# Mutating a minibinder against a metallophosphoesterase

Target, a metallophosphoesterase or one domain of it: MKIRYCSDLHLEFADNKEYIRNNPIEPIADILILAGDIVPFKIMDEHKDFFDYISRNFETTFWIPGNHEYYYYKVDSSSFLDTKIRENVFLVNNCVKEVSGVNLIFSTLWSNISKAKHWTIQQAISDFKVIKCNNRLFNVDDYNLLHKESISFIQKALAVKSDNKNIVVTHHTPTFVNYPEKYINSKINEAFATNLTDFIEENDIDYWIYGHHHSNVNDFQIGNTKLVTNQLGYVKYNENVDFNSKAFIKI

Starting minibinder: MLDKLDIEDLRDDAVMNGLSFEDAEKMDKDELVDYIWEQWKKNLGIKMDREEFVEYLAKMLPILVYY

The two are predicted to dock like this:
């Protein structure tokens, strides 16, 4: 089974939309995984051409939300999603899909923002300016609760005994191991990654697909888990240089 | 204050608020700001007048479109 993966397509930006129109995702896989920050929910109806393309060219597509999906929109206190966008395109969050002896474990993940960084991050990132939760602006406590929900879900999904391979798909980065050097001293890193290194080592996970920080690194190992990422990022800022329209997992 | 706002950033934010790419290309800075201001009043419940909003947006717009 061939699984195509990418994230951070950000089709809301004109340069990114143009890039994907000229460099479409290559249809050489059975499953497509969209690991968040694809298009905001508020405007997804303006991108029917994209959803029609992936519906025609992949047997099944799974889309998880990133943080940008909720921009100018709302996130519910329960973030579970299992919604059909096309006959073969599914919007999923905090759910497991079993395909051909593989458990696909889908969660946005978010991250944990410590008390020490609470104010700095709340002032610095758009998540807290334009997302609503409980009929008010989304805040760091809401964010951390979504992260706690995501961790609880992933733990429960991996605790189920089976002979199946396990692939975890998140938007937020699950480790600071091999973190992009240019961001190592950033004051806002807790909004991009969370330290699950020990969790990854202690669990039976074959692959972990992630995104969000817009800086592709080579595949690497934590224990028996292969961490993989394929992020488009902001084309305006040339973050697309290492994007691979042909990236896939063989399982 | 209006001259401190990058028109490409305004177009991107307007599109995220529901403006078509085609309409965003046709609008000037004043039109884009008015569109965004109306969306923030409707959806985010802000109480700022236009001048206050332009000043706030000059600080916020780079954050809104790049994170």
């Amino acid at each position: 089974m061939k699984i195509r993966y990418c994230s951070d397509l950000h089709l809301e930006f004109a340069d990114n939309k143009e890039y994907i129109r000229n460099n479409p995702i290559e249809p050489i896989a059975d499953i497509l995984i969209l690991a968040g920050d694809i298009v905001p929910f508020k405007i997804m109806d303006e991108h029917k051409d994209f959803f029609d393309y992936i519906s025609r060219n992949f047997e099944t597509t799974f889309w998880i939300p990133g943080n940008h999906e909720y921009y100018y929109y709302k996130v519910d206190s329960s973030s579970f999603l299992d919604t059909k966008i096309r006959e073969n395109v599914f919007l999923v969050n905090n759910c497991v899909k079993e395909v051909s002896g593989v458990n696909l474990i889908f969660s946005t993940l978010w991250s944990n923002i410590s008390k020490a960084k609470h104010w700095t991050i709340q002032q610095a990132i758009s998540d807290f300016k334009v997302i609503k939760c409980n009929n008010r602006l989304f805040n760091v406590d809401d964010y951390n609760l979504l992260h706690k929900e995501s961790i609880s879900f992933i733990q429960k999904a991996l605790a189920v005994k089976s002979d199946n391979k396990n692939i975890v798909v998140t938007h937020h980065t699950p480790t600071f191991v091999n973190y992009p050097e240019k961001y190592i001293n950033s004051k806002i890193n807790e909004a991009f990654a969370t330290n699950l290194t020990d969790f990854i080592e202690e669990n039976d996970i074959d692959y972990w697909i992630y995104g969000h920080h817009h800086s592709n690194v080579n595949d690497f190992q934590i224990g028996n888990t292969k961490l993989v990422t394929n992020q488009l990022g902001y084309v305006k800022y040339n973050e697309n240089v290492d994007f691979n329209s042909k990236a896939f997992i063989k399982i | 204050m209006l001259d401190k706002l990058d028109i490409e950033d305004l177009r991107d934010d307007a599109v995220m608020n529901g403006l078509s790419f085609e309409d965003a290309e046709k609008m000037d800075k004043d039109e884009l700001v008015d569109y965004i201001w109306e969306q923030w009043k409707k959806n985010l419940g802000i109480k700022m007048d236009r001048e206050e909003f332009v000043e706030y947006l000059a600080k916020m717009l780079p954050i809104l479109v790049y994170y």

Every structure and ranking here is a computer prediction, and none has been confirmed by experiment.

## 1. What happens with N43D and L64F?

Both binder residues make backbone hydrogen bonds, Asn43 in helix 3 to the target's Lys132 and Leu64 in the C-terminal loop to its Ser126. The variant ranks worse than the starting design, which remains the current lead. Asp43 adds a salt bridge to the target's Lys42, and Phe64 meets its Tyr72, Ser126 and Val130. However, both of the loop's backbone bonds to Ser126 disappear, suggesting that the ring displaces the loop.

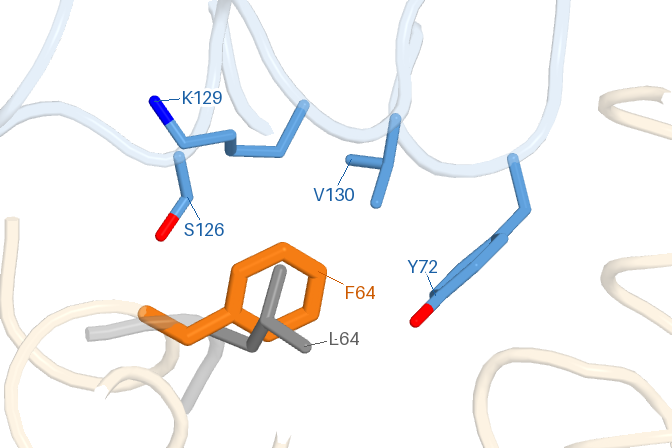
L64F beside the target's Tyr72, Ser126 and Val130, with the old side chain gray, the new one orange and target residues blue. These views use one predicted model apiece and draw its polar contacts as dashes; the description keeps to bonds found in a majority of the models.

## 2. How do F21E and L44R fare?

The binder's Phe21, in helix 2, lies against the target's Glu12, Ala14, Lys17 and His47, while Leu44 in helix 3 touches target residues Tyr72, Val130 and Lys132. This pair ranks worse. Glu21 reaches only Lys17, forming a salt bridge, and Arg44 retains only Val130. The binder's Trp40 also loses its hydrogen bond to Tyr72. One new charge pair probably cannot repay so much lost contact.

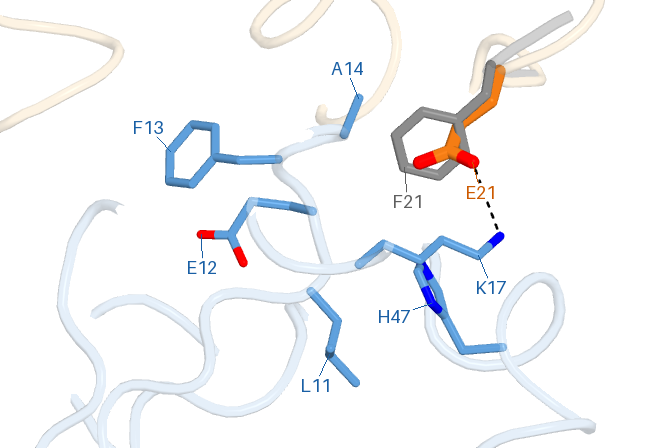
F21E with the target's Glu12, Ala14, Lys17 and His47.

## 3. What about M16D with F21R?

Met16, in the binder's helix 1, nestles among the target's Glu12, Phe13 and Tyr72, and Phe21 covers the adjoining patch. The variant ranks far worse, with no reliable placement on the target. Two hydrophobic contacts become charges at once, and an aspartate at 16 would plausibly be repelled by Glu12.

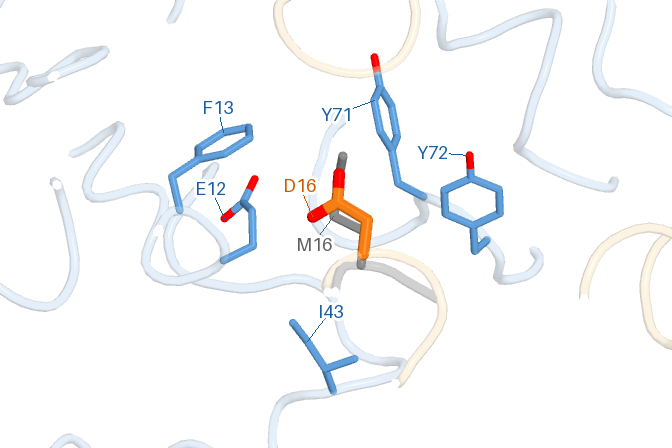
M16D near the target's Glu12, Phe13 and Tyr72, with the variant overlaid on the earlier design's pose.

## 4. What do N17S and Y66L do?

The binder's Asn17, in helix 1, rests against the target's Tyr72. Tyr66 in the terminal loop touches the target's Tyr234 and Tyr237 and hydrogen-bonds to its Lys236. The result ranks far worse, and its position on the target is uncertain. Serine has less reach and leucine cannot make that hydrogen bond, but neither mutation can be singled out.

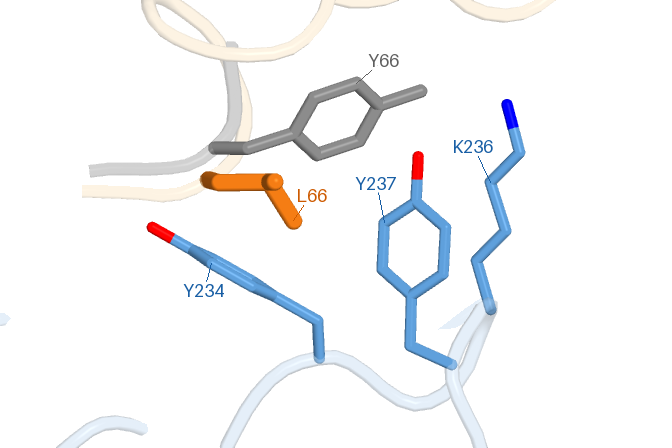
Y66L beside the target's Tyr234, Lys236 and Tyr237.

## 5. How does M16D fare alongside Y67L?

Met16 contacts the target's Glu12, Phe13 and Tyr72, and the binder's terminal Tyr67 makes backbone hydrogen bonds with the target's Tyr71 and Tyr234. This variant ranks far worse and yields no dependable complex. Leucine could in principle keep backbone bonds, so suspicion falls on M16D, which variant 3 shares.

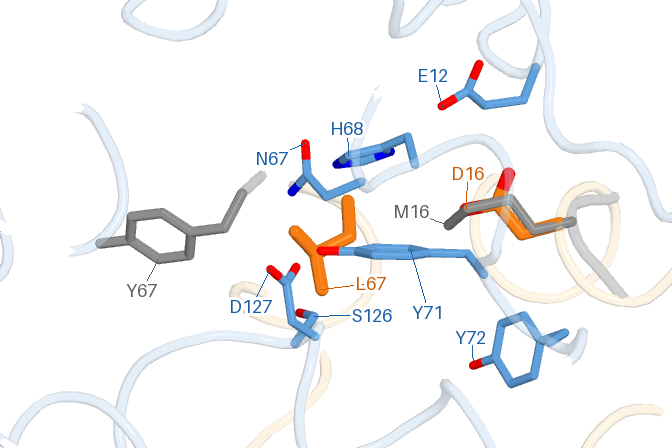
Y67L and M16D with the target's Glu12, Tyr71 and Tyr72, the variant superimposed on the earlier design's pose.

## 6. What is the effect of D6G and Q39N?

Asp6, in a binder loop, only grazes the target's Lys236, and Gln39 in helix 3 just brushes its Lys42. The ranking is about the same, so the current lead stays. Gly6 has no consistent partner, and Asn39 remains at the fringe of Lys42. Both positions seem peripheral.

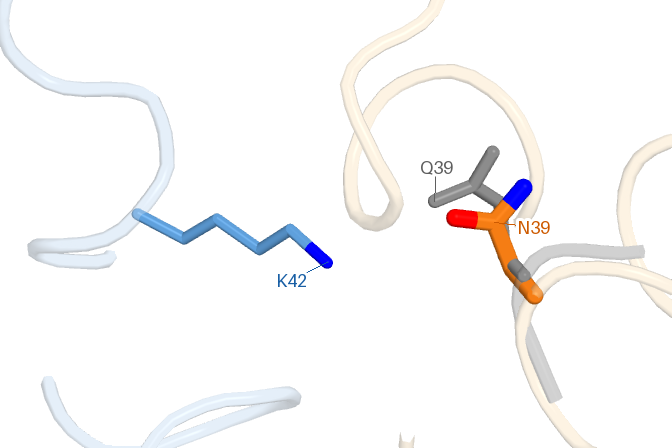
Q39N next to the target's Lys42.

## 7. What follows from N43D and Y66A?

Asn43 bonds through its backbone to the target's Lys132, while Tyr66 engages the target's Tyr234, Lys236 and Tyr237. The combination ranks worse. Asp43 keeps its bond and again pairs with the target's Lys42, whereas Ala66 makes only a backbone hydrogen bond to Tyr234. The lost ring contacts may matter in this arrangement of the loop, though N43D has now appeared in two worse variants.

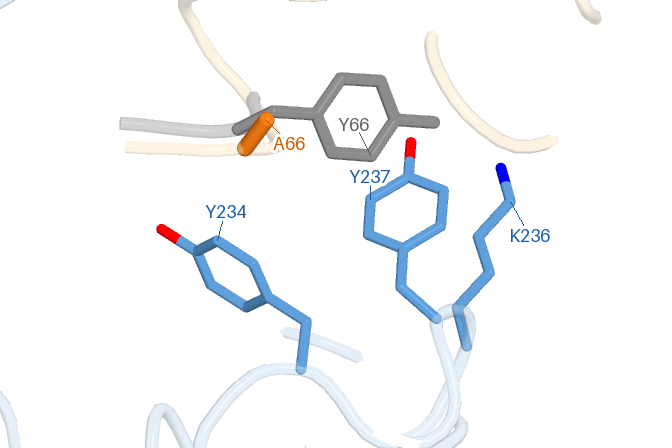
Y66A with the target's Tyr234, Lys236 and Tyr237.

## 8. How do D13Y and N17I compare?

The binder's Asp13 and Asn17 sit one turn apart in helix 1. Both touch the target's Tyr72, and Asp13 hydrogen-bonds to it. The variant ranks far worse, and the prediction cannot place it with confidence. Larger or greasier side chains may spoil a close polar fit around that tyrosine.

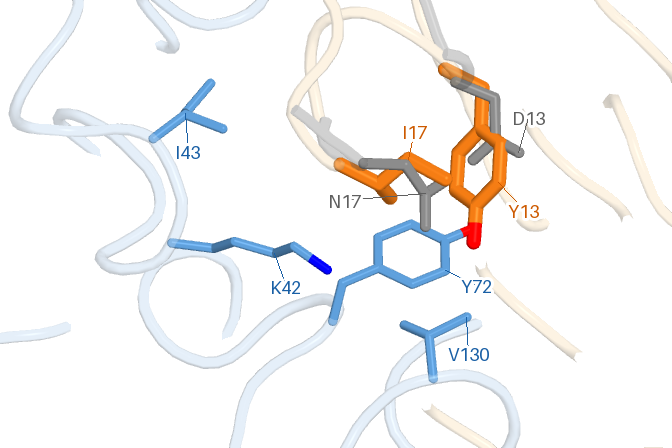
N17I and D13Y around the target's Tyr72, with the variant overlaid on the earlier design's pose.

## 9. What happens when M16F joins F21D?

Met16 and Phe21 together cover the target's Glu12, Phe13, Ala14, Lys17, His47 and Tyr72. Their replacement ranks far worse and leaves the binding mode unresolved. A rigid ring may not fit where flexible methionine does, and aspartate offers little of Phe21's broad surface. Either could account for the result.

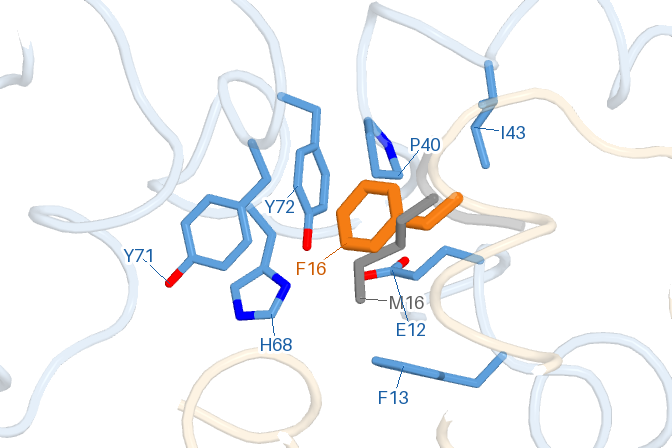
M16F among the target's Glu12, Phe13, Tyr71 and Tyr72.

## 10. What comes of D9Y and L64T?

Asp9, in the binder's helix 1, forms a salt bridge with the target's Lys236, and the backbone of Leu64 bonds to the target's Ser126. The pair ranks far worse, with no trustworthy docked structure. Tyrosine removes the charge that complements Lys236, and threonine's branching near the backbone may constrain the loop.

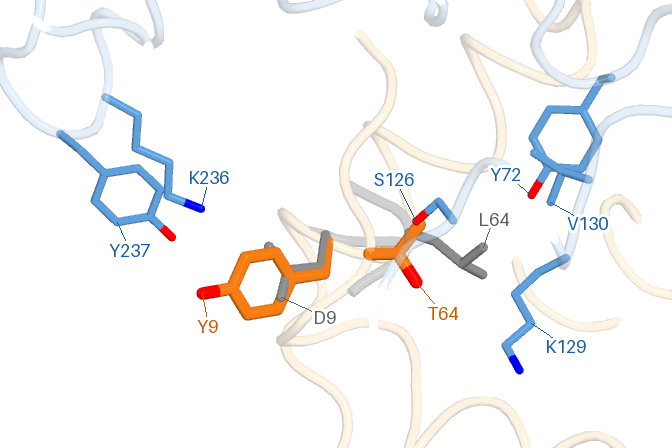
L64T and D9Y with the target's Ser126 and Lys236, the variant superimposed on the earlier design's pose.

## 11. What do V65T and Y67H change?

In the binder's terminal loop, Val65 touches the target's Phe13, and Tyr67 makes backbone bonds with the target's Tyr71 and Tyr234. This variant ranks better and becomes the current lead, so both mutations carry forward. His67 keeps the Tyr234 bond and meets the target's Phe192. Thr65 only skims the target's Tyr234 and Tyr237, and the binder's Tyr66 loses its bond to the target's Lys236. The smaller terminal ring may seat more easily, although the contacts do not clearly explain the gain.

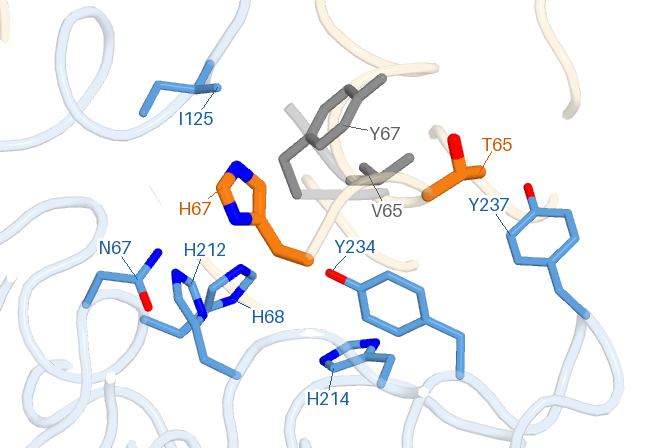
Y67H and V65T near the target's His68, Tyr234 and Tyr237.

## 12. Where do I63M and Y66P lead?

In the current lead, the loop residue Ile63 lies against the target's Ala124, Ile125 and Ser126, while Tyr66 has only a glancing contact with the target's Tyr234. The variant ranks worse. Met63 keeps similar neighbors and makes a backbone bond to Ser126, and Pro66 touches the target's Phe192 and Tyr234. These contacts reveal no obvious fault, but proline may restrict the loop's shape.

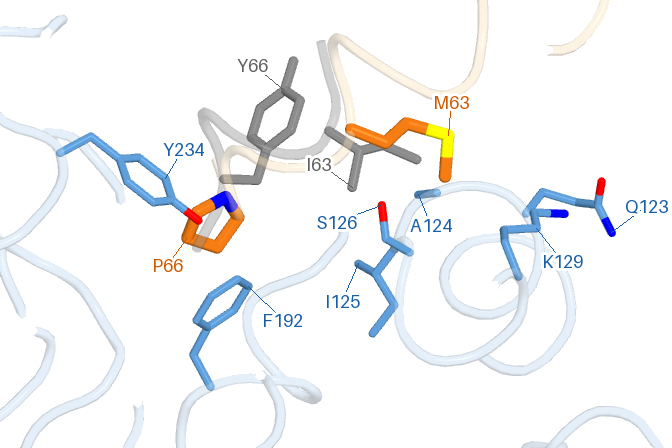
I63M and Y66P with the target's Ala124, Ile125, Ser126, Phe192 and Tyr234.

## 13. How do D12P and F21Y fare together?

The binder's Asp12, in helix 1, touches the target's Phe13, and Phe21 spans the target's Glu12, Ala14, Lys17 and His47. Together the mutations rank far worse. Pro12 still touches Phe13, and Tyr21 hydrogen-bonds to His47 and the backbone of the target's Leu11 and Glu12. Yet the binder's Met16 leaves Phe13, and its Leu44 leaves the target's Tyr72 and Lys132. Proline may distort the helix, or the added hydroxyl may pull the binder out of position.

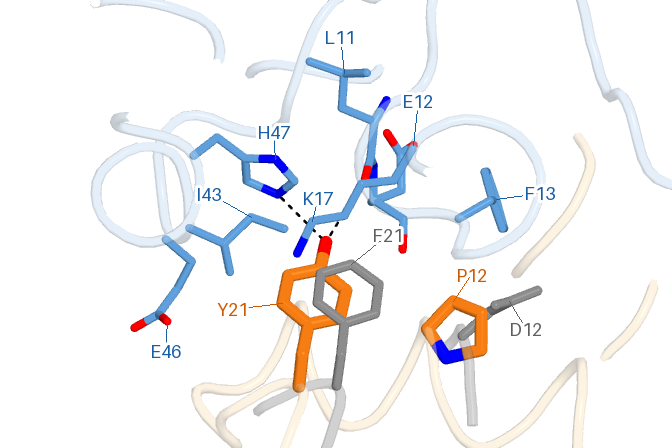
F21Y and D12P beside the target's Leu11, Glu12, Phe13 and His47.

## 14. What about F21P with H67F?

Phe21 holds its patch around the target's Ala14 and His47, while His67 touches the target's Phe192 and bonds through its backbone to the target's Tyr234. The variant ranks far worse. Phe67 keeps both contacts and adds the target's Ile125 and Ile188, but Pro21 merely brushes the target's Glu46. Emptying the Phe21 patch is the likelier cause, though histidine's polar ring may also be missed.

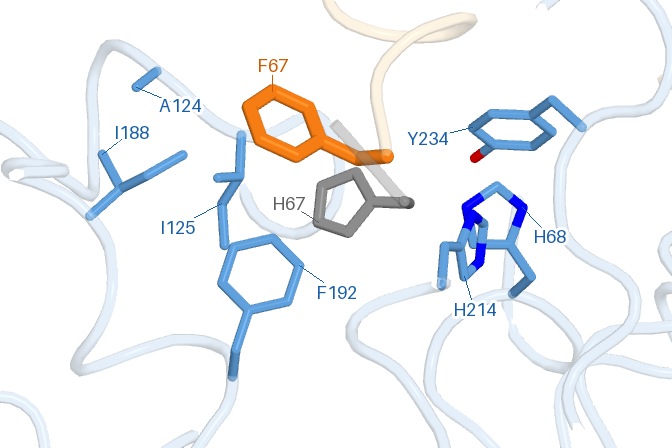
H67F among the target's Ile125, Ile188, Phe192 and Tyr234.

## 15. What is the effect of W40H and Y66Q?

Trp40, in the binder's helix 3, hydrogen-bonds to the target's Tyr72 and lies against both it and Val130. Tyr66 makes only light contact with the target's Tyr234. The variant ranks better and takes over as the current lead, with both mutations kept. His40 touches only Tyr72, and Gln66 grazes the target's Ala124. Such sparse contacts do not explain the improvement, but they show that neither large ring is essential in this design.

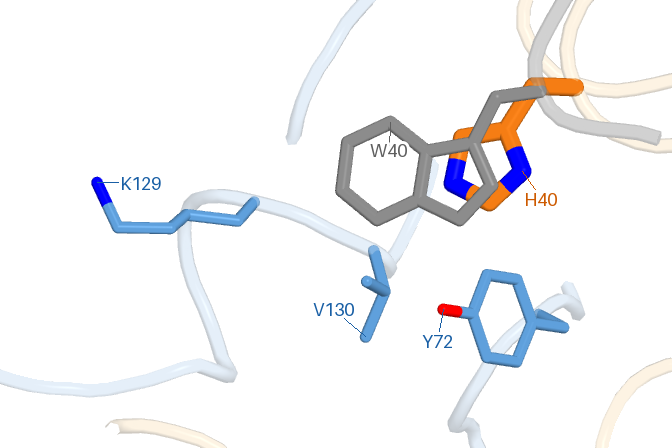
W40H beside the target's Tyr72, Lys129 and Val130.

## 16. What happens with L44N and L64A?

The binder's Leu44 contacts the target's Tyr72, Val130 and Lys132. Leu64 touches the target's Tyr71 and makes a backbone bond to its Ser126. This pair ranks better and is carried forward as the current lead.

The binder settles into a different position. Asn44 hydrogen-bonds to Lys132, and Ala64 tucks against the target's Phe13 and Tyr234. The binder's Phe21 and Ile63 now reach Phe13 and its Met16 reaches Tyr71, while His40 leaves Tyr72 and Ile63 leaves the target's Ile125. Smaller side chains plausibly allow a closer fit around Phe13, though the credit cannot be divided.

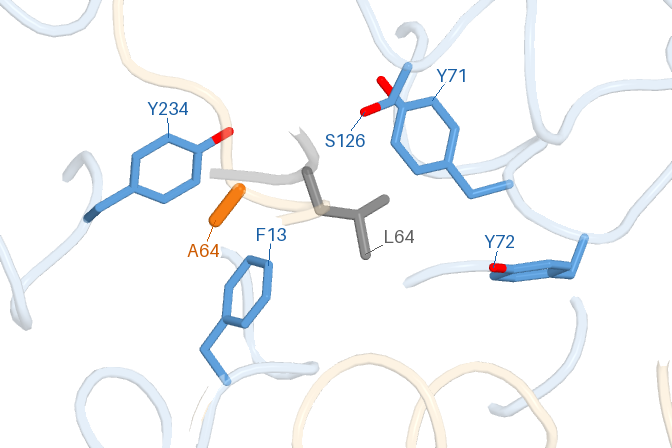
L64A with the target's Phe13, Tyr71, Ser126 and Tyr234.

## 17. How do D13A and D28N fare?

The binder's Asp13 touches and hydrogen-bonds to the target's Tyr72, whereas Asp28, in a loop, has no lasting contact with the target. The variant ranks worse. Asn28 also stays clear, and Ala13 hardly reaches Tyr72. New hydrogen bonds appear elsewhere, but the binder's Ile63 gives up close contact with the target's Phe13, Ser126 and Val130. Losing the Asp13 bond is the more likely cause.

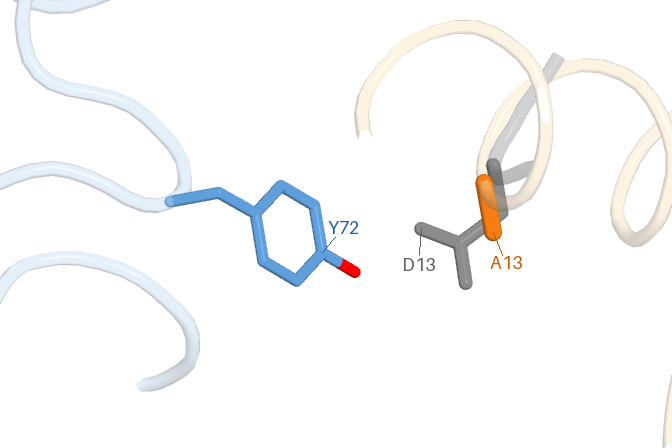
D13A next to the target's Tyr72.

## 18. What do F21P and I63P do?

Phe21 now contacts the target's Glu12, Phe13, Ala14, Lys17 and His47. Ile63 sits among the target's Phe13, Tyr71, Ser126 and Val130, with a backbone bond to Ser126. The variant ranks far worse, and the current lead stands. The binder moves, leaving Pro21 without a regular partner and Pro63 against the target's Tyr234 and Tyr237, while Ala64 loses Phe13 and Tyr234. Giving up two hydrophobic anchors probably undoes the fit.

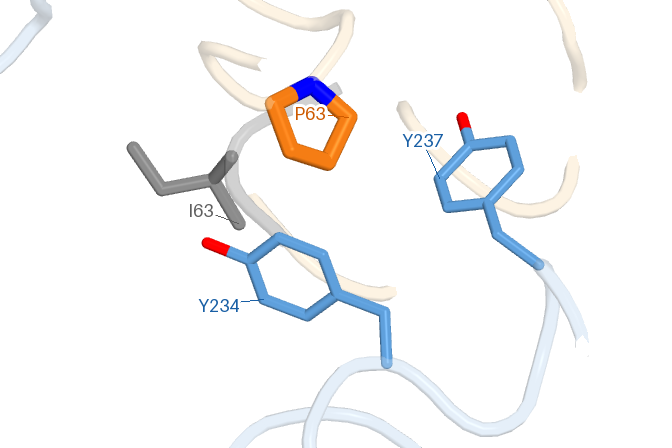
I63P near the target's Tyr234 and Tyr237, with the earlier binder overlaid on the new pose.

## The overall best design

Variant 16 is the best design, carrying W40H, L44N, L64A, V65T, Y66Q and Y67H. It ranks far better than the start, and its interface is predicted with confidence.

Final sequence: MLDKLDIEDLRDDAVMNGLSFEDAEKMDKDELVDYIWEQHKKNNGIKMDREEFVEYLAKMLPIATQH

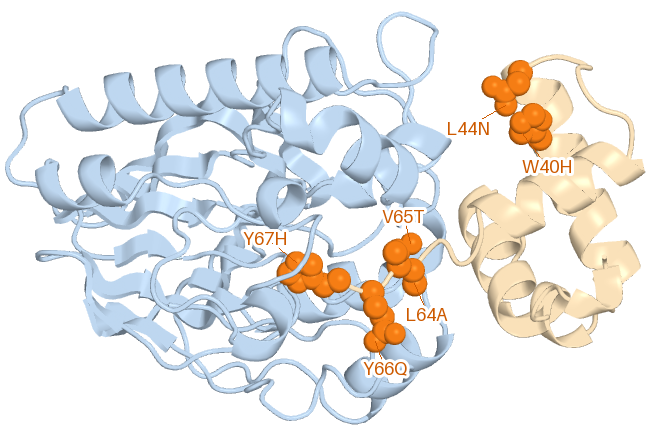
The final complex, with the target pale blue, the binder pale orange and the side chains that differ from the start as orange spheres.

## What does this target want from a binder?

The predictions favor hydrophobic side chains around the target's Phe13, supplied by the binder's Met16, Phe21 and Ile63, with a small Ala64 beside them. Every variant replacing one of the first three ranks worse, although each also carries a second mutation.

Around these, the predictions favor well-placed polar residues. The binder's Asp9 pairs with the target's Lys236, its Asp13 and Asn17 meet the target's Tyr72, and its Asn44 bonds to the target's Lys132. In the final model, the binder's His67 hydrogen-bonds to the target's Tyr179 and Asn189 and sits among Tyr183, Ile188, Phe192 and His213, so a compact polar ring appears to suit that site. Binder positions 40 and 66 can do without large rings in this design, and positions 6 and 39 seem tolerant.

The rankings argue against charges at binder positions 16 and 21, against phenylalanine or threonine at 64, and against proline at the interface positions tried. They also caution against trading broad contact for a single salt bridge or hydrogen bond, since several variants gain such bonds and still rank worse.